The starting design is a helical minibinder of 76 residues, and modelling finds no convincing place for it to sit on its target, a PX domain-containing protein. Every structure and binding effect here is computed, judged from a predicted interface rather than measured.

The target: MTKTIVDIQVVDAEKRRVPSKHYVYVIVVKWSDNSSMVVYRRYSRFFDLQTQLLDKFPIEAGSVDPTLRLIPFLPGKIFFGRSQVRDVAMKRLSEIDAYCKSVLALPHHISQCDEVLAFFEVEPEDLDPPKEEP

The starting binder: MSKEAEDFILDVFSSGKELFFTKVNKKLSKGEELTKKERKVAEKLYKKFEKFKPELDDDEIDVLENQFKKIKKVLQ

Structure prediction before any mutation:
């Protein structure tokens, strides 16, 4: 009845300056109704999603028994105190892409839960993203 | 970033701390109190967060501010 996520690809990282300097991941989401949408999500939103999943599915989070954990680990940050911001964003991009694919591969009641569907649903700002400065 | 700040970030975003924050924040949202051990761990992490905050990027700060939102109220 409700549309489901068929595919997720994290294809790029873009810099934003509002409300402060950060990167967003450019994510192409393919839905069961054959629509494809582009959404923009910063790392802290992924952390919120991870927290919601671990809370909602304690068995699959490994909270009861670590050997029963199914939910992937959200990639940690690798920071070396360097000015190579793009190199860090590109490393995070591949790790976030793998994370998204691992979440999608989870059992249907997890991979298509309300929290995951809401995270990948287009938001008004995704339709009119901030313009990049030259 | 100092090595100490890097070690903090690796620790606070570790799998063990992922579960710690989930458990503690769930308890606090239910109105439950933290154990003495949980309180001690939370206090140590929060002091390190405050110490290293100037070295963190905006996403790290946003995440940790949210993780500590309820916790800091009970530490005071």
């Amino acid at each position: 009845m409700t549309k489901t996520i068929v595919d997720i690809q994290v294809v790029d990282a873009e810099k934003r300056r509002v409300p402060s300097k950060h990167y967003v991941y450019v994510i192409v989401v393919k839905w069961s109704d054959n629509s494809s949408m582009v959404v923009y999500r910063r790392y802290s939103r992924f952390f919120d999603l991870q927290t919601q999943l671990l809370d909602k599915f304690p068995i699959e989070a490994g909270s009861v028994d670590p050997t029963l954990r199914l939910i992937p680990f959200l990639p940690g940050k690798i920071f070396f105190g360097r000015s190579q911001v793009r190199d860090v964003a590109m490393k995070r991009l591949s790790e976030i892409d793998a994370y998204c694919k691992s979440v999608l591969a989870l059992p249907h009641h997890i991979s298509q839960c309300d929290e995951v569907l809401a995270f990948f649903e287009v938001e008004p700002e995704d339709l009119d993203p901030p313009k990049e400065e030259p | 970033m100092s090595k100490e700040a890097e070690d903090f970030i690796l620790d606070v975003f570790s799998s063990g701390k992922e579960l710690f924050f989930t458990k503690v924040n769930k308890k606090l949202s239910k109105g439950e109190e933290l154990t003495k051990k949980e309180r001690k761990v939370a206090e140590k992490l929060y002091k390190k967060f405050e110490k290293f905050k100037p070295e963190l990027d905006d996403d790290e700060i946003d995440v940790l501010e949210n993780q500590f939102k309820k916790i800091k109220k009970v530490l005071q």

## S15Y, T22V and D62I

Do S15Y and T22V in helix 2, with D62I in helix 4, weaken or strengthen the binder's grip? The old residues have no reliable contacts to go on.

They strengthen the predicted grip greatly, and this mutant becomes the reference, the design on which further substitutions are made. Y15 rests against target F73, V22 against target L54 and D55, and I62 against target S44. The added nonpolar surface probably helps seat both helices, though no single substitution can take the credit.

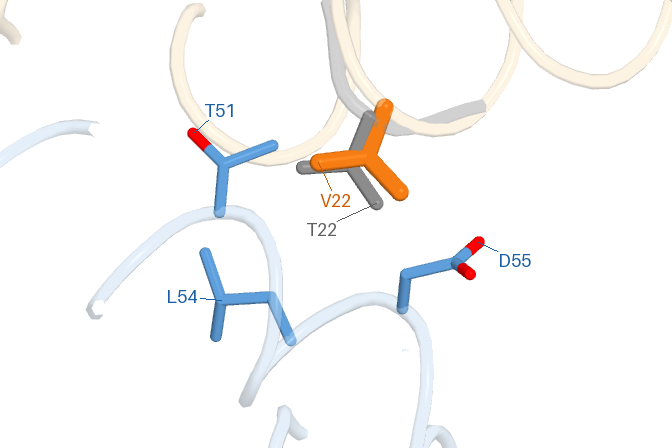
T22V beside target T51, L54 and D55, with the old side chain gray, the new one orange and target residues blue. Each close-up shows one of several predicted models, with close polar atoms joined by dashes; the description keeps to bonds found in a majority of the models.

## E6K

Would E6K, reversing a helix 1 charge that has no consistent target partner, tighten or loosen the grip?

Likely neither, the model says, so the reference stays. K6 ends up near the similarly positive target R82, apparently at little cost.

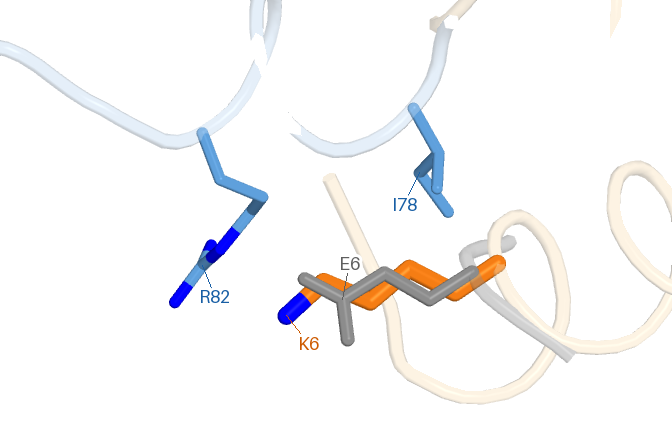
E6K with target I78 and R82.

## L19A

Binder L19 only grazes target L54, A61, G62, S63 and R69. What does L19A mean for binding?

Sharply reduced binding is predicted, with no dependable placement. Such light contacts hardly explain so large a loss, though leucine may help shield the interface from water.

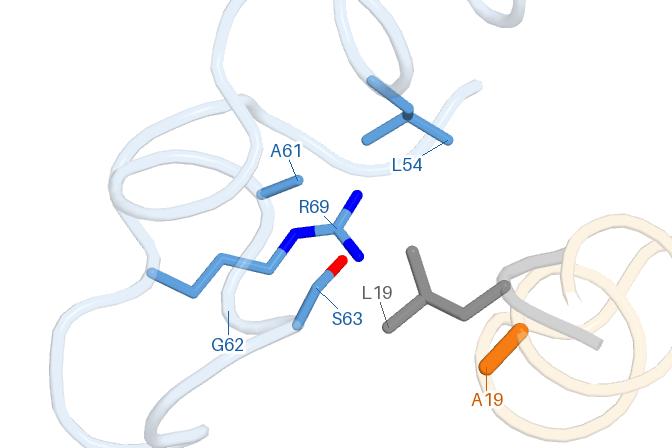
L19A with target L54, A61, S63 and R69.

## L10E, Y15E and I62E

Binder L10, Y15 and I62 lie against target I78, F73 and S44, respectively. With L10E, Y15E and I62E, is binding tightened or loosened?

Loosened, by the look of the prediction. E10 has no steady partner, E15 still meets target F73, and E62 just brushes target R42 and S44. Binder D59 also loses its hydrogen bond to the target S44 backbone. Charged side chains seem poor replacements for this nonpolar packing.

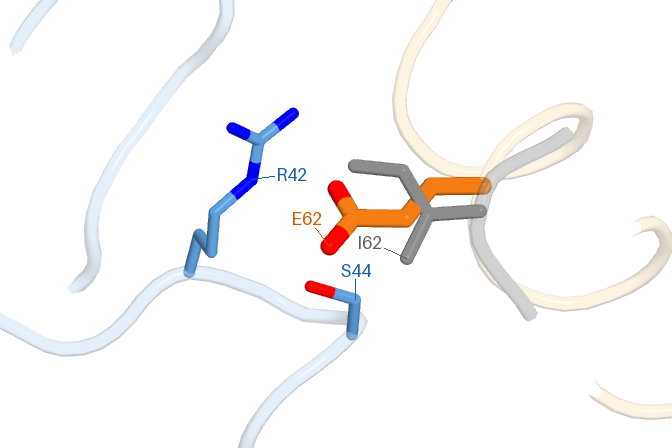
I62E with target R42 and S44.

## I9L, V22E and I62L

Binder I9 has no regular partner, V22 touches target L54 and D55, and I62 touches target S44. What do I9L, V22E and I62L do to binding?

They severely impair predicted binding, leaving no credible pose. Glutamate beside the target's greasy L54 and acidic D55 is a plausible culprit, but it is not tested alone.

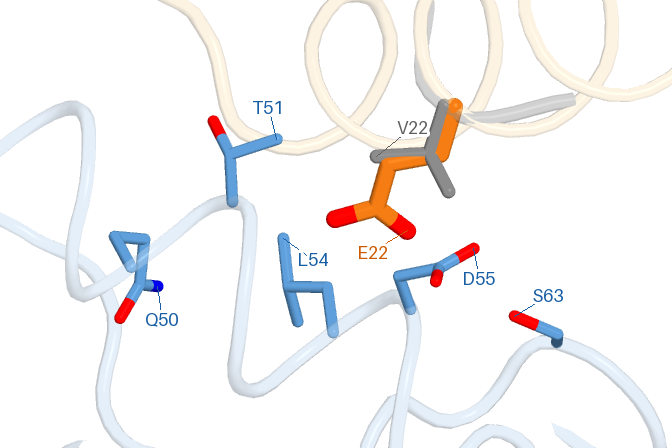
V22E overlaid on the reference pose, with target T51, L54 and D55.

## L10I, E55K and I62V

Binder L10 contacts target I78, E55 skims target R82, and I62 meets target S44. Do L10I, E55K and I62V weaken or strengthen the grip?

They weaken it in the model. V62 still reaches target S44, but I10 and K55 make no lasting contact. Lost packing and a positive charge replacing an acid near target R82 may both contribute.

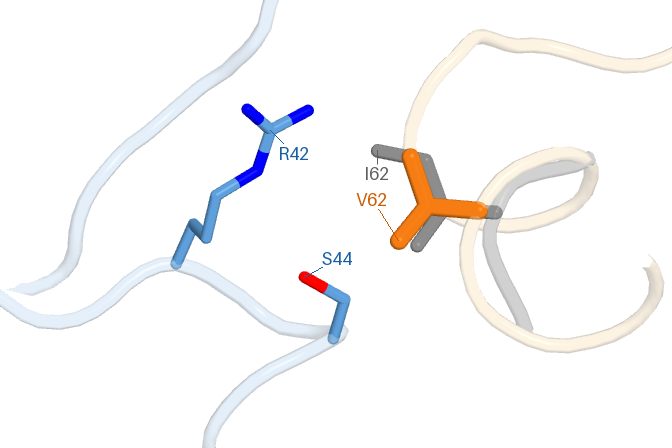
I62V with target R42 and S44.

## L10I, D58E and I62D

Binder D58 hydrogen-bonds to target S20, while L10 and I62 lean on target I78 and S44. Would L10I, D58E and I62D tighten or loosen the grip?

Loosen it, by computation. E58 keeps the bond to target S20 and D62 makes one to target S44, but I10 loses contact and binder D59 gives up its hydrogen bonds to that same S44. The two aspartates may be competing for one serine.

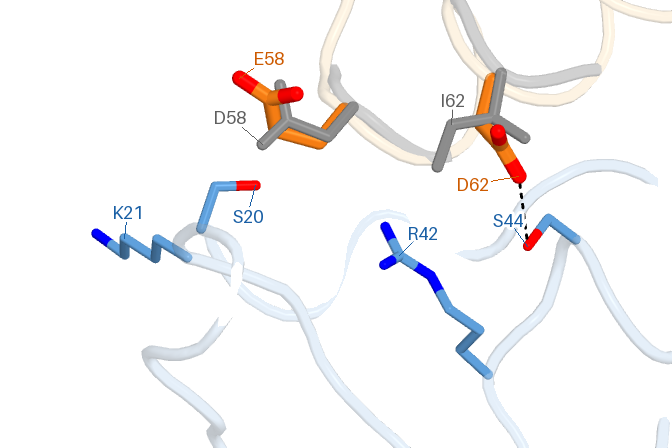
D58E and I62D with target S20, R42 and S44.

## M1Q, D59N and V63S

Binder D59 forms a salt bridge with target R42, hydrogen-bonds to target S44 and touches target Y43 and K77. V63 sits against target S44 and F47, and M1 grazes target R82. What follows from M1Q, D59N and V63S?

Greatly reduced predicted binding, with no settled pose. Losing the charge at binder position 59 or the nonpolar surface at 63 could each account for it.

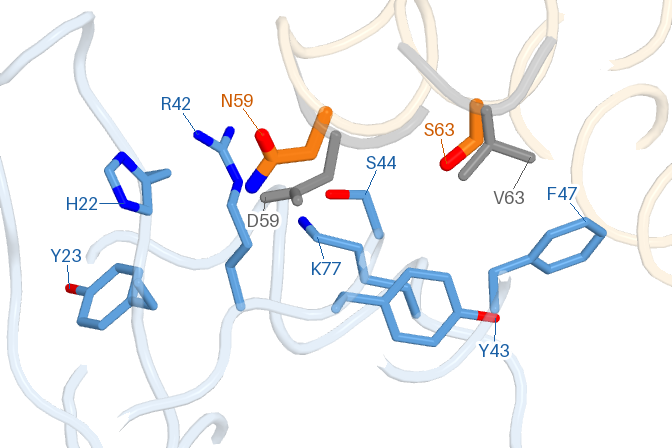
D59N and V63S overlaid on the reference pose, with target R42, S44 and F47.

## D59Y

With D59Y alone, replacing the aspartate that holds target R42 and S44, is binding tightened or loosened?

Loosened drastically, judging by the model, which can no longer place the binder reliably. A bulky, neutral tyrosine presumably cannot stand in for a compact carboxylate that pairs with arginine while accepting hydrogen bonds.

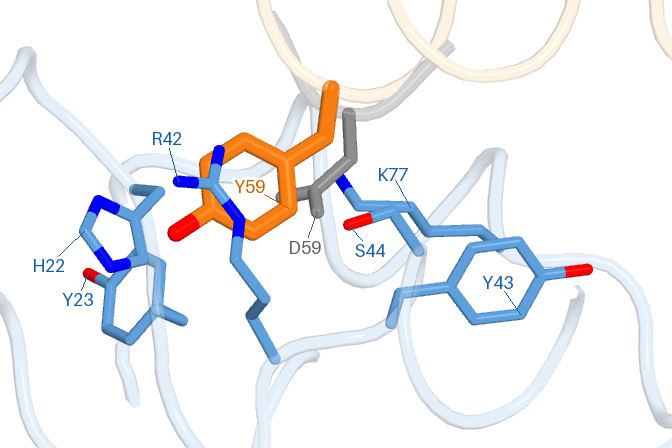
D59Y overlaid on the reference pose, with target R42, Y43, S44 and K77.

## E18N

In helix 2, binder E18 hydrogen-bonds to target Q50, touches target L54 and forms a salt bridge with target R69. What does E18N do to binding?

It greatly enhances predicted binding and becomes the new reference. N18 hydrogen-bonds to target T51 and nestles against target F47 and L54. Binder Y15 gains contact with target L54 and a hydrogen bond to the target A61 backbone. The shorter, neutral side chain seems to let the helix fit more snugly, outweighing the lost salt bridge.

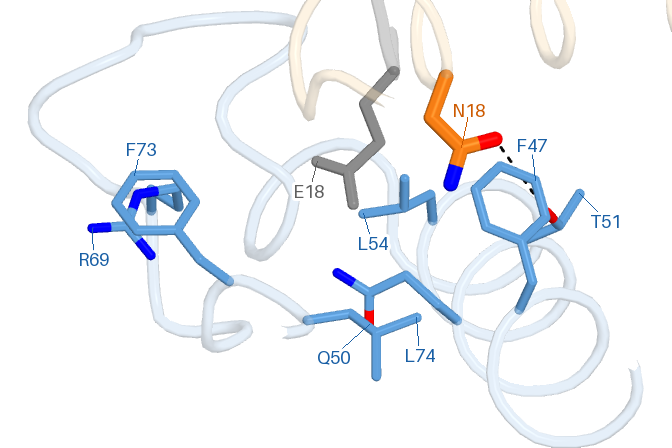
E18N with target F47, Q50, T51, L54 and R69.

## E6Q, Y15R and N18F

Binder E6 now touches target I78, Y15 engages target L54, A61, R69 and F73, and N18 meets target F47, T51 and L54. Do E6Q, Y15R and N18F weaken or strengthen the grip?

They weaken the modelled grip badly, and no trustworthy pose remains. Arginine may be repelled by target R69, and phenylalanine cannot make asparagine's hydrogen bond.

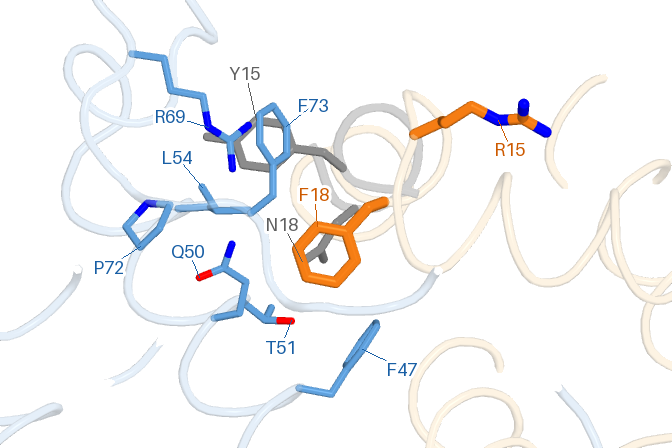
N18F and Y15R with target F47, T51, R69 and F73.

## I9K, L19I and D58M

Binder I9 brushes target I78, L19 rests on target L54, and D58 bonds to target S20. Would I9K, L19I and D58M tighten or loosen the grip?

Loosen it a great deal, according to a prediction that finds no firm placement. Methionine forfeits the polar contact and isoleucine's branching may fit poorly, but their effects cannot be separated.

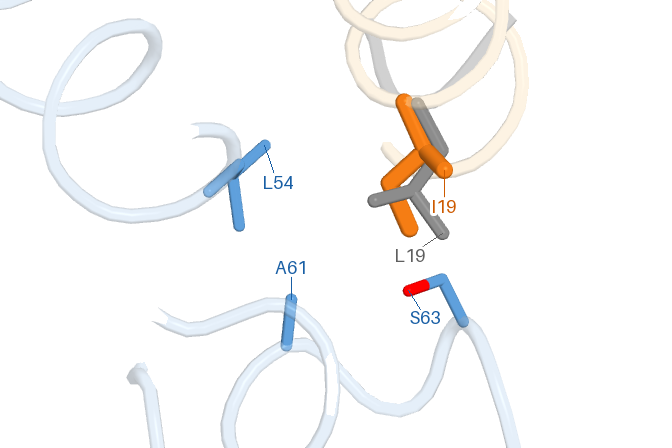
L19I overlaid on the reference pose, with target L54, A61 and S63.

## Y15E

Binder Y15 lies against target L54, R69 and F73 and bonds to the target A61 backbone. What is the consequence of Y15E on its own?

Much reduced binding, as computed. E15 still touches target F73 and gains a salt bridge with target R69, but lets go of target L54 and A61. The charge pair is apparently worth less than tyrosine's ring and hydroxyl.

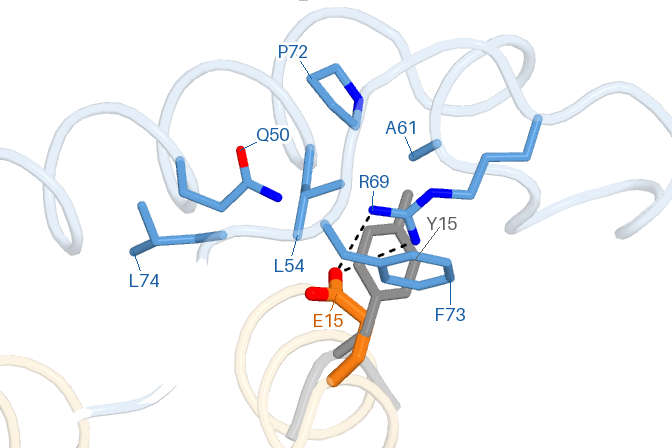
Y15E with target L54, A61, R69 and F73.

## N18E, D58E and E60Q

Binder N18 and D58 hydrogen-bond to target T51 and S20, respectively, and E60 touches target K77. With N18E, D58E and E60Q, is binding tightened or loosened?

Much loosened, it appears from the model, and the binder shifts. E18 recovers its old partners and E58 adds a salt bridge with target R42, while Q60 loses contact. Y15 releases target L54 and A61, and binder K26 loses a hydrogen bond to the target D55 backbone. Undoing E18N probably explains much of this.

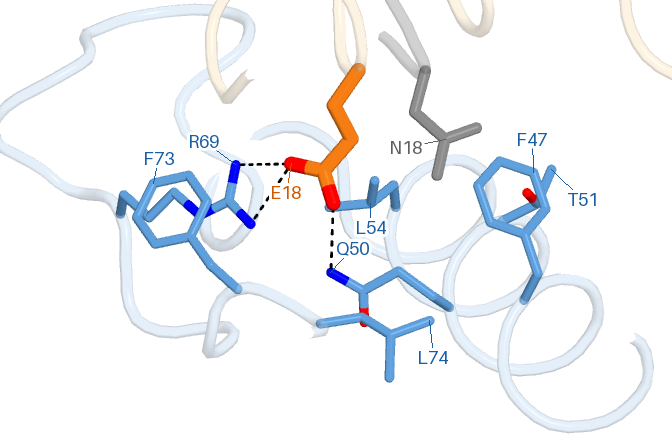
N18E with target Q50, T51, L54 and R69.

## F13L, D58E and V63I

Binder F13 touches target F47, D58 bonds to target S20, and V63 contacts target S44 and F47. What do F13L, D58E and V63I do to binding?

They enhance predicted binding, and all three join the reference. L13 keeps its contact, E58 adds a salt bridge with target R42, and I63 also reaches target Y43. Binder N18 gains packing against target T51, while binder Q67 leaves target F47. Longer reach from helix 4 may help, though D58E also appears in poorer mutants.

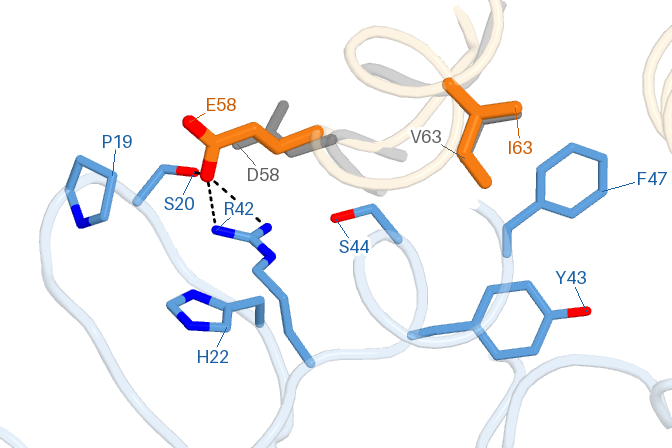
V63I and D58E with target S20, R42, Y43, S44 and F47.

## D57T, E58Q and D59A

Binder D57 pairs with target K77, while E58 and D59 pair with target R42 and hydrogen-bond to target S20 and S44, respectively. How does binding respond to D57T, E58Q and D59A?

It is predicted to fall steeply, with no clear pose left. Neutralizing these acids removes their salt bridges, which probably unmoors this end of the binder.

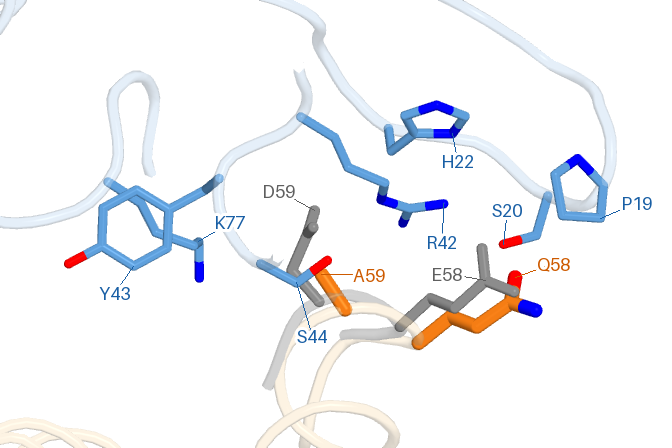
D59A and E58Q overlaid on the reference pose, with target S20, R42, S44 and K77.

## N18F, D59E and E60T

Binder N18 bonds to target T51, D59 holds target R42 and S44, and E60 skims target K77. Do N18F, D59E and E60T weaken or strengthen the grip?

They greatly weaken the predicted grip, despite new contacts. F18 reaches target Q50, E59 pairs with target K77 as well as R42, and T60 grazes target F79. Binder I9, S14 and K26 gain contacts too. However, the hydrogen bonds to target T51 and the target S44 side chain vanish, and Y15 loses target L54, A61 and R69. The larger side chains may disturb a precise fit.

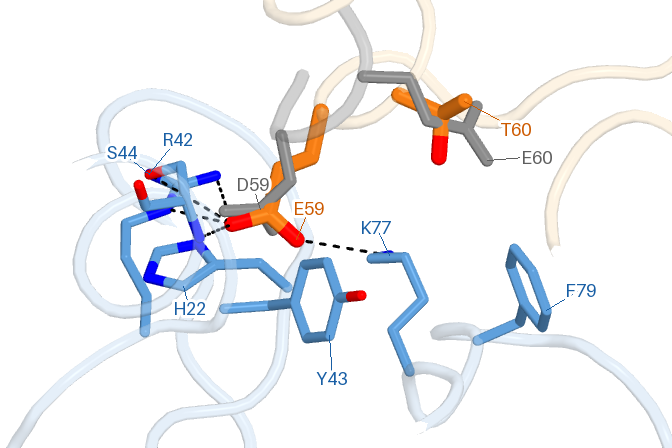
D59E and E60T with target R42, S44, K77 and F79.

## What the target wants

The best design carries F13L, S15Y, E18N, T22V, D58E, D62I and V63I. Its interface is confidently modelled, and it is predicted to bind far better than the start.

Its sequence: MSKEAEDFILDVLSYGKNLFFVKVNKKLSKGEELTKKERKVAEKLYKKFEKFKPELDEDEIIILENQFKKIKKVLQ

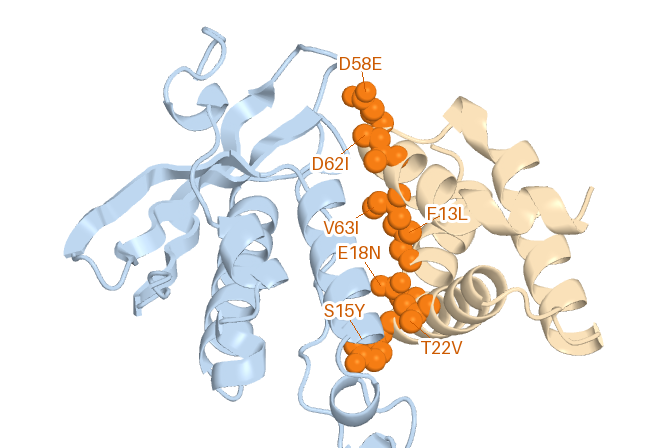
The whole complex, with the target pale blue, the binder pale orange and side chains that differ from the start as orange spheres.

The predictions favor two anchoring patches. On helix 2, they want tyrosine at 15 against target L54, R69 and F73, a compact, neutral asparagine at 18 bonding to target T51, and leucine at 19 against target L54. Single substitutions support all three. Binder V22 adds nonpolar packing, and K26 pairs with target D55.

Around the start of helix 4, they favor acids at 57 to 59 facing target K77 and R42, with the clearest evidence for D59, which also bonds to target S44. Binder I62, I63 and helix 1's L13 together cover target Y43, S44 and F47, although their support comes only from combined substitutions.

The predictions argue against charge at binder position 15, glutamate at 18, trimming L19 to alanine and replacing D59. Less directly, they discourage a bulky ring at 18 and acids at 22 or 62. An extra salt bridge tends to be a poor trade when it costs close packing and well-placed hydrogen bonds.